Interviewer: The target is a leucine-rich repeat-containing N-terminal plant-type domain-containing protein from Brassicaceae.

Target sequence: MSSPQLSKLDFSYNDFSGHIFQGLGRCLRLSVLRAGFNNLSGEIPSDIYNLSKLEQLFLPANQLTGKIDNNITRLKKLTSLELYFNHLEGEIPMDIGKLSSLQLHINNLTGLRALAF

Starting nanobody binder, numbered sequentially: QVQLQESGGGLVMTGGSLRLSCAVSGRTSSVALDAWFRQAPGKEREFVSGMMRRNGGTYSADSVKDRFTISRDKTKNTVYLQMNSLKPEDTAVYYCAAIVLLSSDGGLSYSPIFYWGQGTQVTVSS

Co-folded model of the target and the binder:
């Protein structure tokens, strides 16, 4: 059960390990999820793509694996996606250009890169 | 707030070794992650290796992961890149980088800022 007050979560720059909690997709008011610079592992949970109000997903500098799921395009309000310094693989989904406000920072990218749409 | 200066580049034969150094100065305690990038002529800057300061975890590009090692000397505020088994395709300008997390909202959020050195040339000849 999500807290009705919870819209921003930032656990960045800690020593958290293990997988990203599979139940975060129930926090439907969540607009900011930041957990960068930890020791998180595993793949990004698929229920994250239920967070239709999500504007920022900040997960750089962890041990995340797997691919960026094409369902990322369901996050219509997403403006910042930062995933650099992980072990992600595969290609950026072809439909990511549908996210018209997105600024994208993925593995092996340097600095800020704005995607103008 | 953070200044970086690379050194140790030069000419080396295929199969050789080279150690790059990056002197980090300014507000060095605020650095969350140290990294090396490189840029070959006509190519975009690419990630080489990185190290998280809090837990020592390292990251390496697949092309160098068995040959290059990042490390840090805390007492000298210096970051190193040990480059072994060098190949001609490793020829590039190498940049060190520092990522600083700026707190905001009274410490409730963090924003990353990248700081870059000026680069040092590494040339690997046959």
């Amino acid at each position: 059960m999500s807290s009705p007050q919870l819209s921003k979560l930032d656990f960045s720059y800690n020593d958290f390990s293990g997988h990203i909690f599979q139940g975060l997709g129930r926090c439907l008011r969540l607009s900011v999820l930041r957990a960068g610079f930890n020791n998180l592992s595993g793949e990004i949970p698929s229920d994250i793509y239920n967070l239709s109000k999500l504007e920022q997903l900040f997960l750089p500098a962890n041990q995340l694996t797997g691919k960026i799921d094409n369902n990322i395009t369901r996050l219509k309000k997403l403006t910042s996606l930062e995933l650099y310094f992980n072990h992600l693989e595969g290609e950026i989904p072809m439909d990511i250009g549908k996210l018209s406000s997105l600024q994208l920072h993925i593995n092996n990218l340097t600095g800020l890169r704005a995607l103008a749409f | 707030q953070v200044q970086l200066q690379e050194s140790g580049g030069g000419l080396v034969m295929t199969g050789g070794s080279l150690r790059l150094s990056c002197a980090v100065s300014g507000r060095t305690s605020s650095v969350a992650l140290d990294a090396w990038f490189r840029q070959a002529p006509g190519k975009e800057r690419e990630f080489v290796s990185g190290m998280m300061r809090r837990n020592g975890g390292t990251y390496s590009a697949d092309s160098v992961k068995d040959r290059f090692t990042i490390s840090r000397d805390k007492t000298k505020n210096t970051v190193y890149l040990q480059m072994n088994s060098l190949k001609p395709e490793d020829t590039a300008v190498y940049y060190c980088a520092a990522i600083v997390l700026l707190s905001s909202d009274g410490g409730l959020s963090y924003s990353p800022i990248f700081y870059w050195g000026q680069g040092t040339q590494v040339t690997v000849s046959s």

Designer: Every structure and binding effect here is a computational prediction, not a measurement.

Interviewer: The first trial changes binder leucine 101 to phenylalanine and serine 109 to arginine. Leu101 rests against target Tyr13 and Phe37, while Ser109 grazes target Asp10 and Arg34. How would these edits change the interaction?

Designer: They would weaken it, by prediction. No reliable pose emerges to explain why, and the start remains the running best.

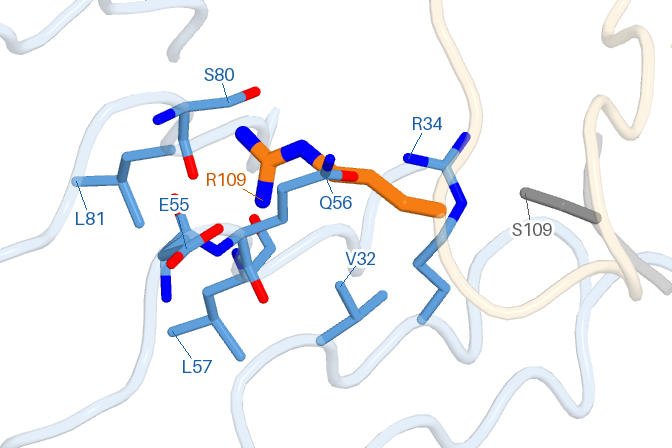
Serine 109 to arginine, overlaid on the earlier pose, with the old side chain gray, the new orange, and target residues including Val32, Arg34 and Gln56 blue. Throughout, dashed lines are the polar contacts of just the one model drawn; only those that persist from model to model count as bonds in the text.

Interviewer: Next come arginine 54 to isoleucine and isoleucine 99 to valine. Arg54 lies along target Tyr13, Asn14 and Asp15, forming a salt bridge with Asp15; Ile99 touches target Phe85. Does this variant weaken or strengthen the association?

Designer: Weakens it, as modelled. The pose is uncertain; losing the salt bridge may contribute, but neither edit is isolated.

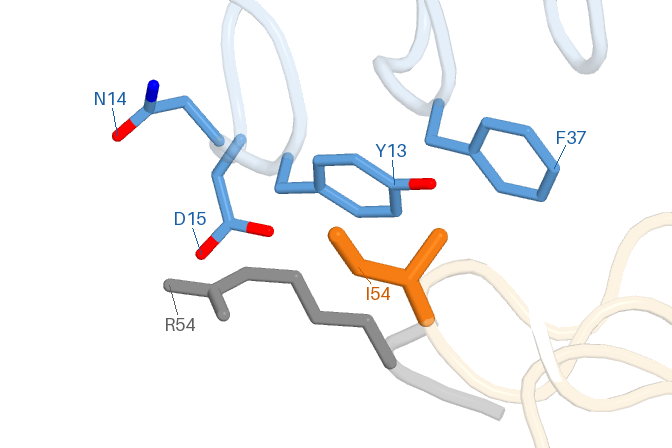
Arginine 54 to isoleucine, with target Tyr13, Asn14 and Asp15.

Interviewer: Take tyrosine 59 to phenylalanine with tyrosine 110 to arginine. Tyr59 contacts target Ala61 and Phe85 and hydrogen-bonds to the backbone of Ala61 and Asn62. Binder Tyr110's backbone bonds to target Asp10 and Arg34. Predict which way affinity shifts.

Designer: Downward; predicted affinity drops, with no dependable pose. Phenylalanine lacks tyrosine's hydrogen-bonding hydroxyl, though either edit could be responsible.

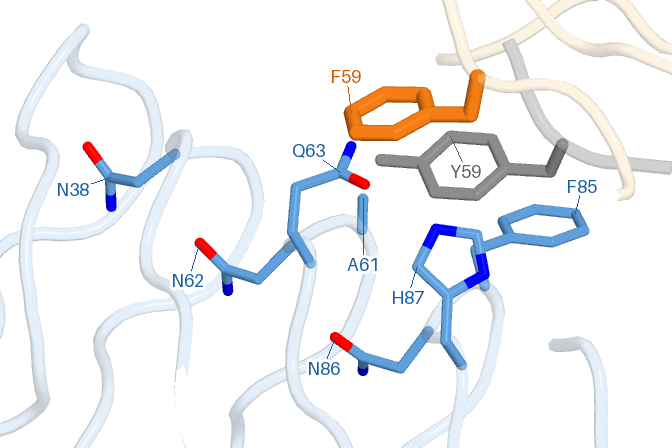
Tyrosine 59 to phenylalanine, with target Ala61, Asn62 and Phe85.

Interviewer: Now asparagine 55 to glycine accompanies leucine 101 to phenylalanine. Asn55 brushes target Asp15, Asn38 and Asn39; Leu101 meets target Tyr13 and Phe37. How would the interaction change?

Designer: It is expected to weaken, and the binder's placement is unclear. Both variants carrying Phe101 fare worse, but each includes another edit.

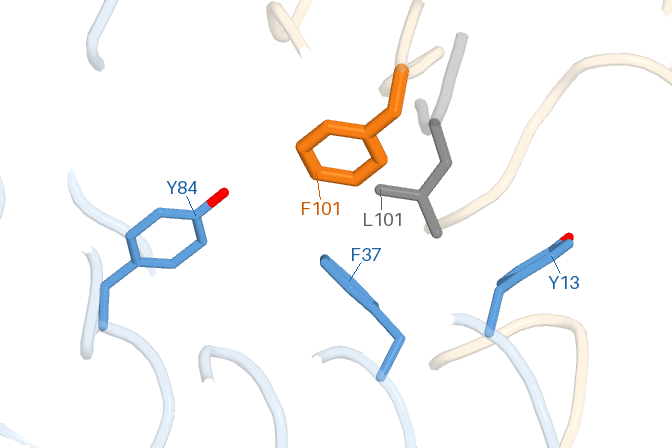
Leucine 101 to phenylalanine, with target Tyr13, Phe37 and Tyr84.

Interviewer: Binder Met52, in the CDR2 loop, leans on target Phe37 and Asn38. Does methionine 52 to arginine weaken or strengthen the association?

Designer: Weakens it, in the prediction. Without a trustworthy pose, I can only infer that a charge suits this partly aromatic spot less than nonpolar methionine does.

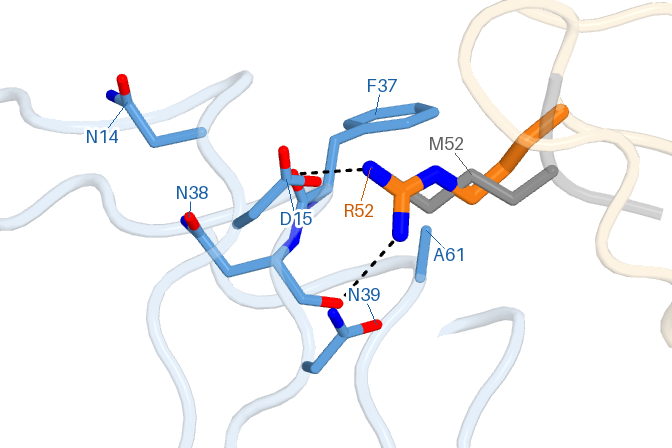
Methionine 52 to arginine, with target Phe37 and Asn38.

Interviewer: Consider aspartate 34 to tyrosine in CDR1 and phenylalanine 114 to tryptophan in CDR3. Neither old residue steadily contacts the target. Predict the shift in affinity.

Designer: Upward; predicted affinity rises, and this becomes the running best. Tyr34 makes no steady contact, Trp114 only grazes target Phe85, and binder Arg53 gains a hydrogen bond to target Tyr13. The edited residues' contacts don't explain the gain, and neither can take sole credit.

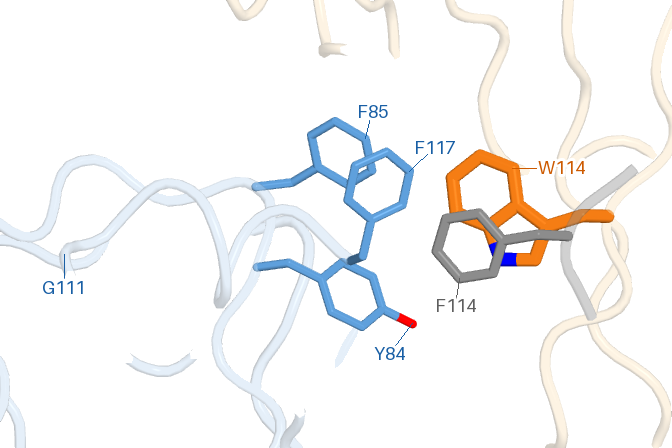
Phenylalanine 114 to tryptophan, with target Tyr84, Phe85 and Phe117.

Interviewer: Binder Arg54 now touches target Tyr13, bonds to its backbone and pairs with Asp15. How would arginine 54 to tyrosine change the interaction?

Designer: It would weaken it greatly, as computed, leaving no credible pose. This single edit suggests that the positive charge facing target Asp15 matters, and an aromatic ring cannot replace it.

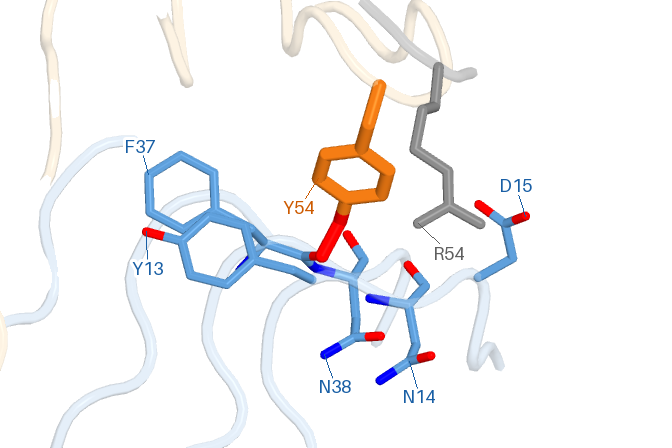
Arginine 54 to tyrosine, with target Tyr13, Asn14 and Asp15.

Interviewer: In CDR3, Leu101 sits against target Tyr13 and Phe37. Does leucine 101 to lysine weaken or strengthen the association?

Designer: Strengthens it, by prediction, so the edit is kept. Lys101 retains only target Tyr13. Binder Leu108 gains contact with target Asp10, and binder Pro112 with target Phe37, while binder Arg53 and Arg54 release Tyr13. Lysine may lay its carbon chain against the ring while leaving its charge in water.

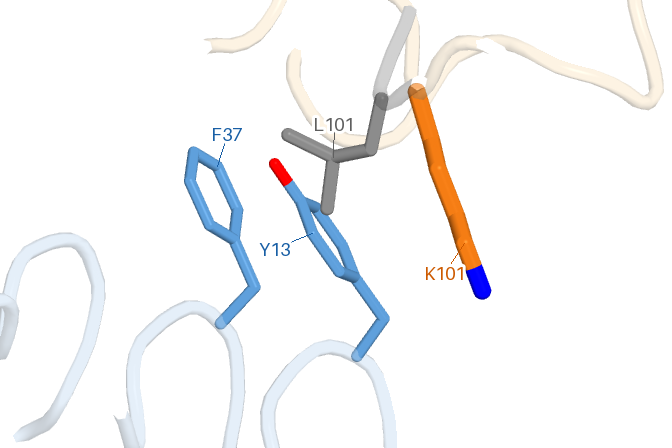
Leucine 101 to lysine, with target Tyr13 and Phe37.

Interviewer: Next are glycine 106 to tyrosine and serine 109 to tyrosine, at CDR3 positions currently without steady target contact. Predict the direction for affinity.

Designer: Upward; modelled affinity rises, and both edits join the running best. Tyr109 spreads across target Lys8, Asp10, Val32 and Arg34, as binder Leu108 leaves the first two. Tyr106 finds no steady partner. A broad ring covering these strands plausibly helps, though its effect isn't isolated.

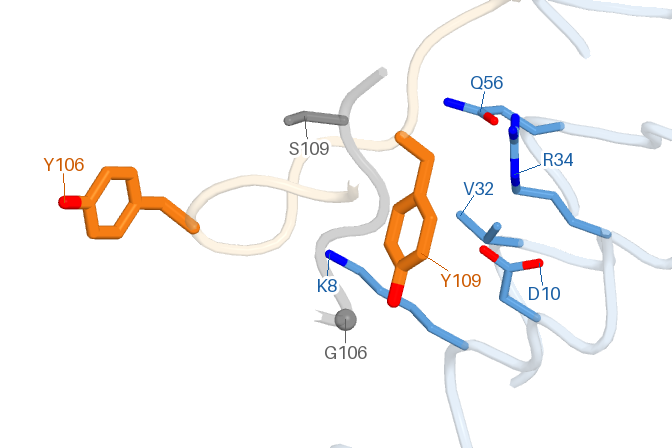
Serine 109 to tyrosine and glycine 106 to tyrosine, with target Lys8, Asp10, Val32 and Arg34.

Interviewer: Binder Ser111 hydrogen-bonds to target Glu82. How would serine 111 to glutamate change the interaction?

Designer: It is predicted to weaken. Glu111 forms a salt bridge with target Arg34 but sits near negatively charged Glu82. Binder Tyr59 gains a bond to target Gln63, and binder Pro112 loses target Phe37. Repulsion and the lost serine bond probably outweigh the gains.

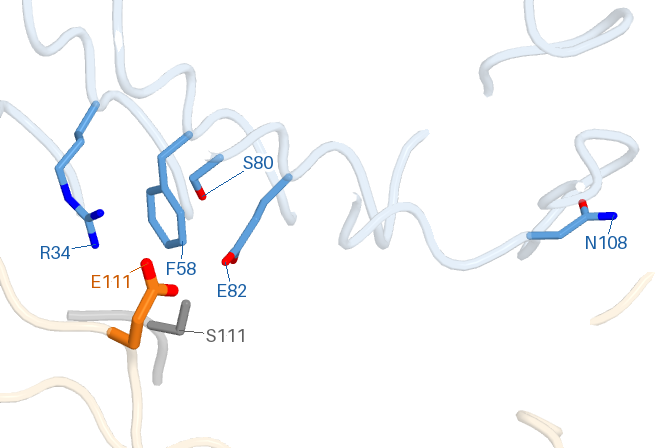
Serine 111 to glutamate, with target Arg34 and Glu82.

Interviewer: Take isoleucine 99 to leucine with serine 111 to phenylalanine. Ile99 touches target Phe37 and Phe85; Ser111 bonds to target Glu82. Does this weaken or strengthen the association?

Designer: Weakens it sharply, as modelled, with no settled pose. Phenylalanine adds bulk and cannot make serine's bond, though the altered branching at 99 could also matter.

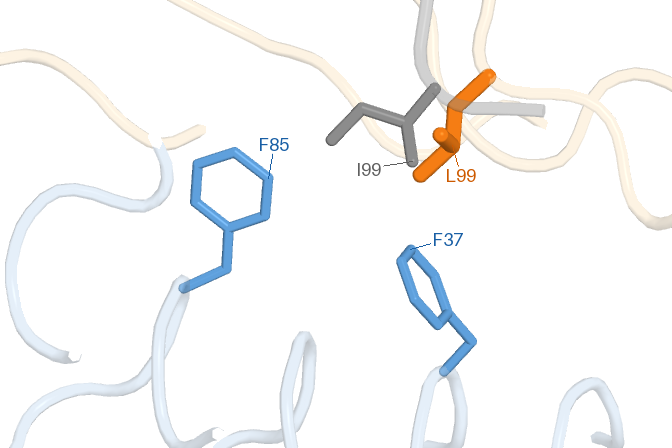
Isoleucine 99 to leucine, with target Phe37 and Phe85.

Interviewer: Serine 111 to lysine replaces that same partner of target Glu82. Predict how affinity shifts.

Designer: Downward; computed affinity drops. Lys111 makes no steady contact, and the pose moves. Binder Tyr59 loses a bond to target Phe85's backbone, and binder Tyr109 loses target Asp10 and Val32. This site seems to prefer a small hydroxyl even over a complementary charge.

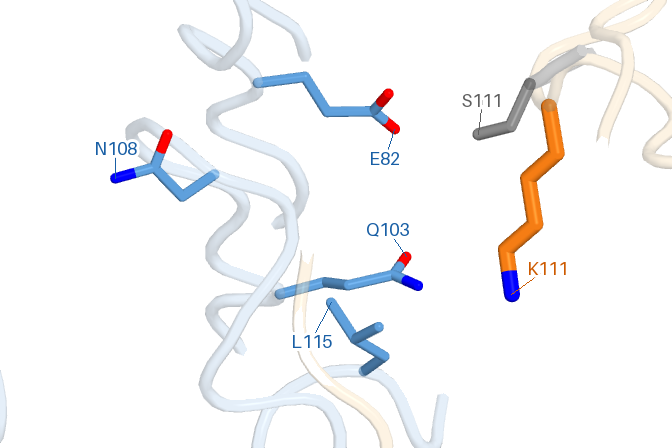
Serine 111 to lysine, with target Glu82, Gln103 and Asn108.

Interviewer: Binder Tyr59 contacts target Ala61 and Phe85 and bonds to the backbone of Asn62 and Phe85. How would tyrosine 59 to arginine change the interaction?

Designer: It would strengthen it, by prediction, giving a new running best. Arg59 lies along target Phe85, Asn86 and His87, bonding to Asn86's backbone. The pose shifts: binder Met52 gains target Phe85, and binder Arg54 settles against target Asp15. Binder Ile99 and Pro112 leave target Phe37, and Ile99 also leaves Phe85. Arginine's reach and hydrogen-bond donors may suit this loop.

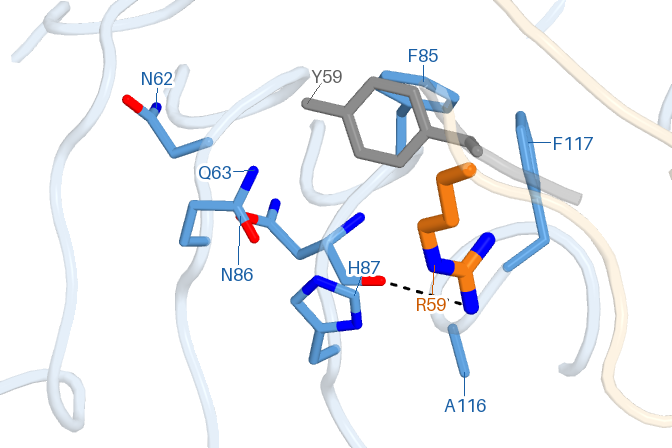
Tyrosine 59 to arginine, with target Phe85, Asn86 and His87.

Interviewer: Now lysine 101 to glutamate comes with tyrosine 110 to phenylalanine. Lys101 touches target Tyr13; Tyr110's backbone bonds to target Arg34. Does the association weaken or strengthen?

Designer: It weakens greatly in the prediction. Glu101 contacts target Tyr13 and Phe58 and forms a salt bridge with Arg34, which binder Phe110 only skims. In the shifted pose, binder Arg59 and Pro112 gain contacts, but Arg54 loses its salt bridge to target Asp15. That trade may be costly, though neither edit is isolated.

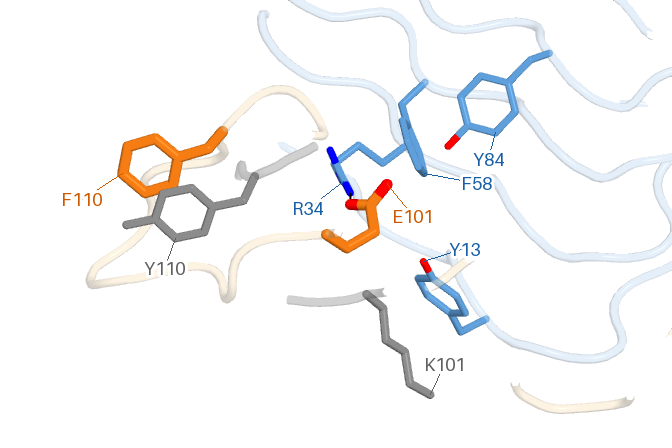
Lysine 101 to glutamate and tyrosine 110 to phenylalanine, with target Tyr13, Arg34 and Phe58.

Interviewer: Consider alanine 32 to serine and isoleucine 113 to lysine. Ala32 nestles against target Tyr13 and Phe37; Ile113 just reaches target Asn107. Predict the direction for affinity.

Designer: Neither direction; predicted affinity is about unchanged, and the running best stays. Both new residues keep the old contacts, perhaps because serine is still small and position 113 is peripheral.

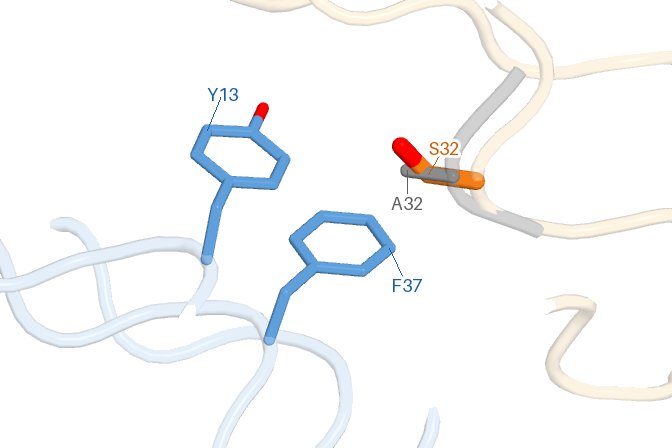
Alanine 32 to serine, with target Tyr13 and Phe37.

Interviewer: In CDR1, Leu33 rests on target Phe85. How would leucine 33 to arginine change the interaction?

Designer: It is expected to weaken severely. No convincing pose emerges, but a long, charged side chain probably fits poorly into this hydrophobic contact.

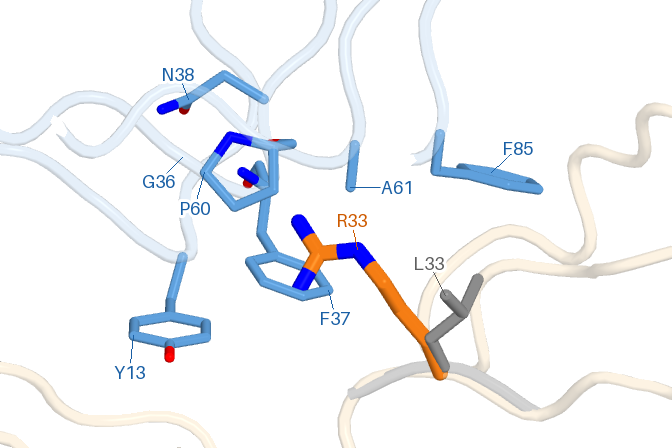
Leucine 33 to arginine, overlaid on the earlier pose, with target Phe37, Ala61 and Phe85.

Interviewer: Next come glycine 50 to valine and tyrosine 110 to asparagine. Gly50 grazes target Phe85; Tyr110's backbone bonds to target Arg34. Does this variant weaken or strengthen the association?

Designer: Weakens it greatly, as computed. Val50 presses on target Phe85, and Asn110 keeps the backbone bond. The pose moves, binder Trp114 gains Phe85 as binder Met52 loses it, and binder Arg59 bonds to target His87. These contacts don't explain so large a drop.

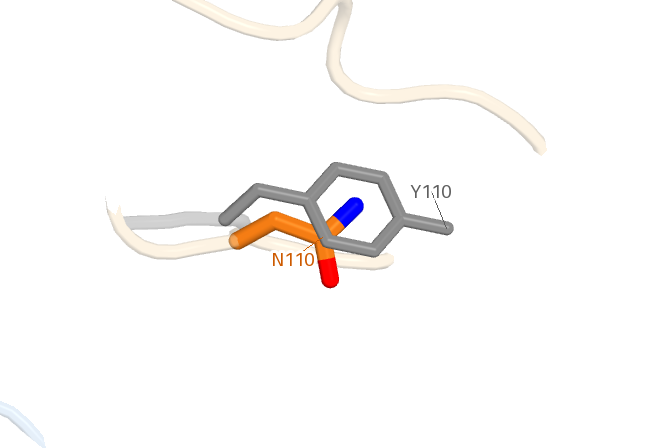
Tyrosine 110 to asparagine, with no target residue close enough to draw.

Interviewer: Take arginine 54 to tryptophan with serine 111 to alanine. Arg54 touches target Asn14 and pairs with Asp15; Ser111 bonds to target Glu82. Predict the shift in affinity.

Designer: Downward; predicted affinity drops steeply, and the pose is unresolved. Losing both the charge and the hydroxyl plausibly hurts, though their shares are unknown.

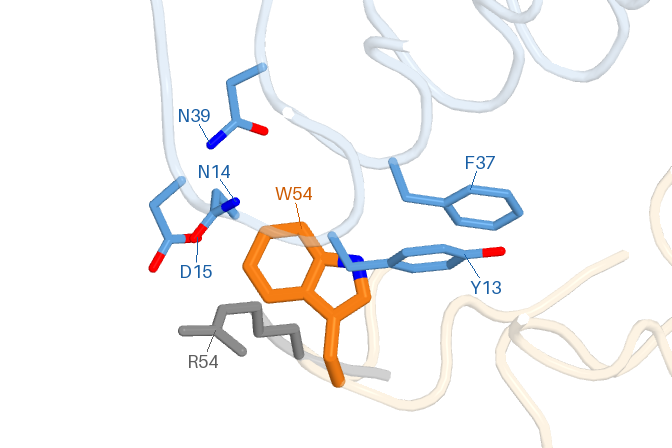
Arginine 54 to tryptophan, with target Tyr13, Asn14 and Asp15.

Interviewer: Which design is best overall?

Designer: The one carrying aspartate 34 to tyrosine, tyrosine 59 to arginine, leucine 101 to lysine, glycine 106 to tyrosine, serine 109 to tyrosine and phenylalanine 114 to tryptophan. It is predicted to be far better than the start, with moderate confidence in its interface.

Its sequence: QVQLQESGGGLVMTGGSLRLSCAVSGRTSSVALYAWFRQAPGKEREFVSGMMRRNGGTRSADSVKDRFTISRDKTKNTVYLQMNSLKPEDTAVYYCAAIVKLSSDYGLYYSPIWYWGQGTQVTVSS

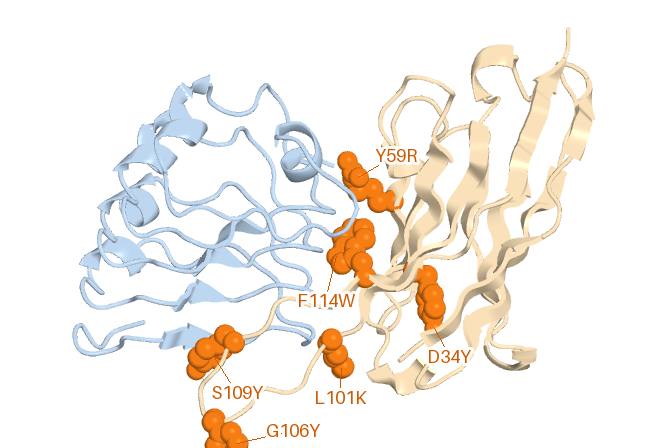
The final complex, with the target pale blue, the binder pale orange and side chains that differ from the start as orange spheres.

Interviewer: What does this target want from a binder?

Designer: The predictions favor nonpolar cover for target Tyr13, Phe37 and Phe85, supplied by binder Leu33, Phe47, Met52 and a small residue at 32, with Lys101 also meeting Tyr13. Large aromatics extend the interface: binder Tyr109 covers the strands around target Asp10 and Arg34, and binder Trp114 ends up against target Tyr84, Ile106, Asn107, Leu109 and Phe117.

They also favor specific polar partners: arginine at 54 for target Asp15, arginine at 59 for target Asn86's backbone, and serine at 111 for target Glu82. Binder Tyr110 bonds to target Arg34 through its backbone, and every variant replacing it fares worse, though always alongside another edit.

They argue against arginine at binder positions 33 or 52, removing the charge at 54, and long, charged side chains at 111. A new salt bridge to target Arg34 is no guarantee either, since both variants that form one are predicted to bind more weakly.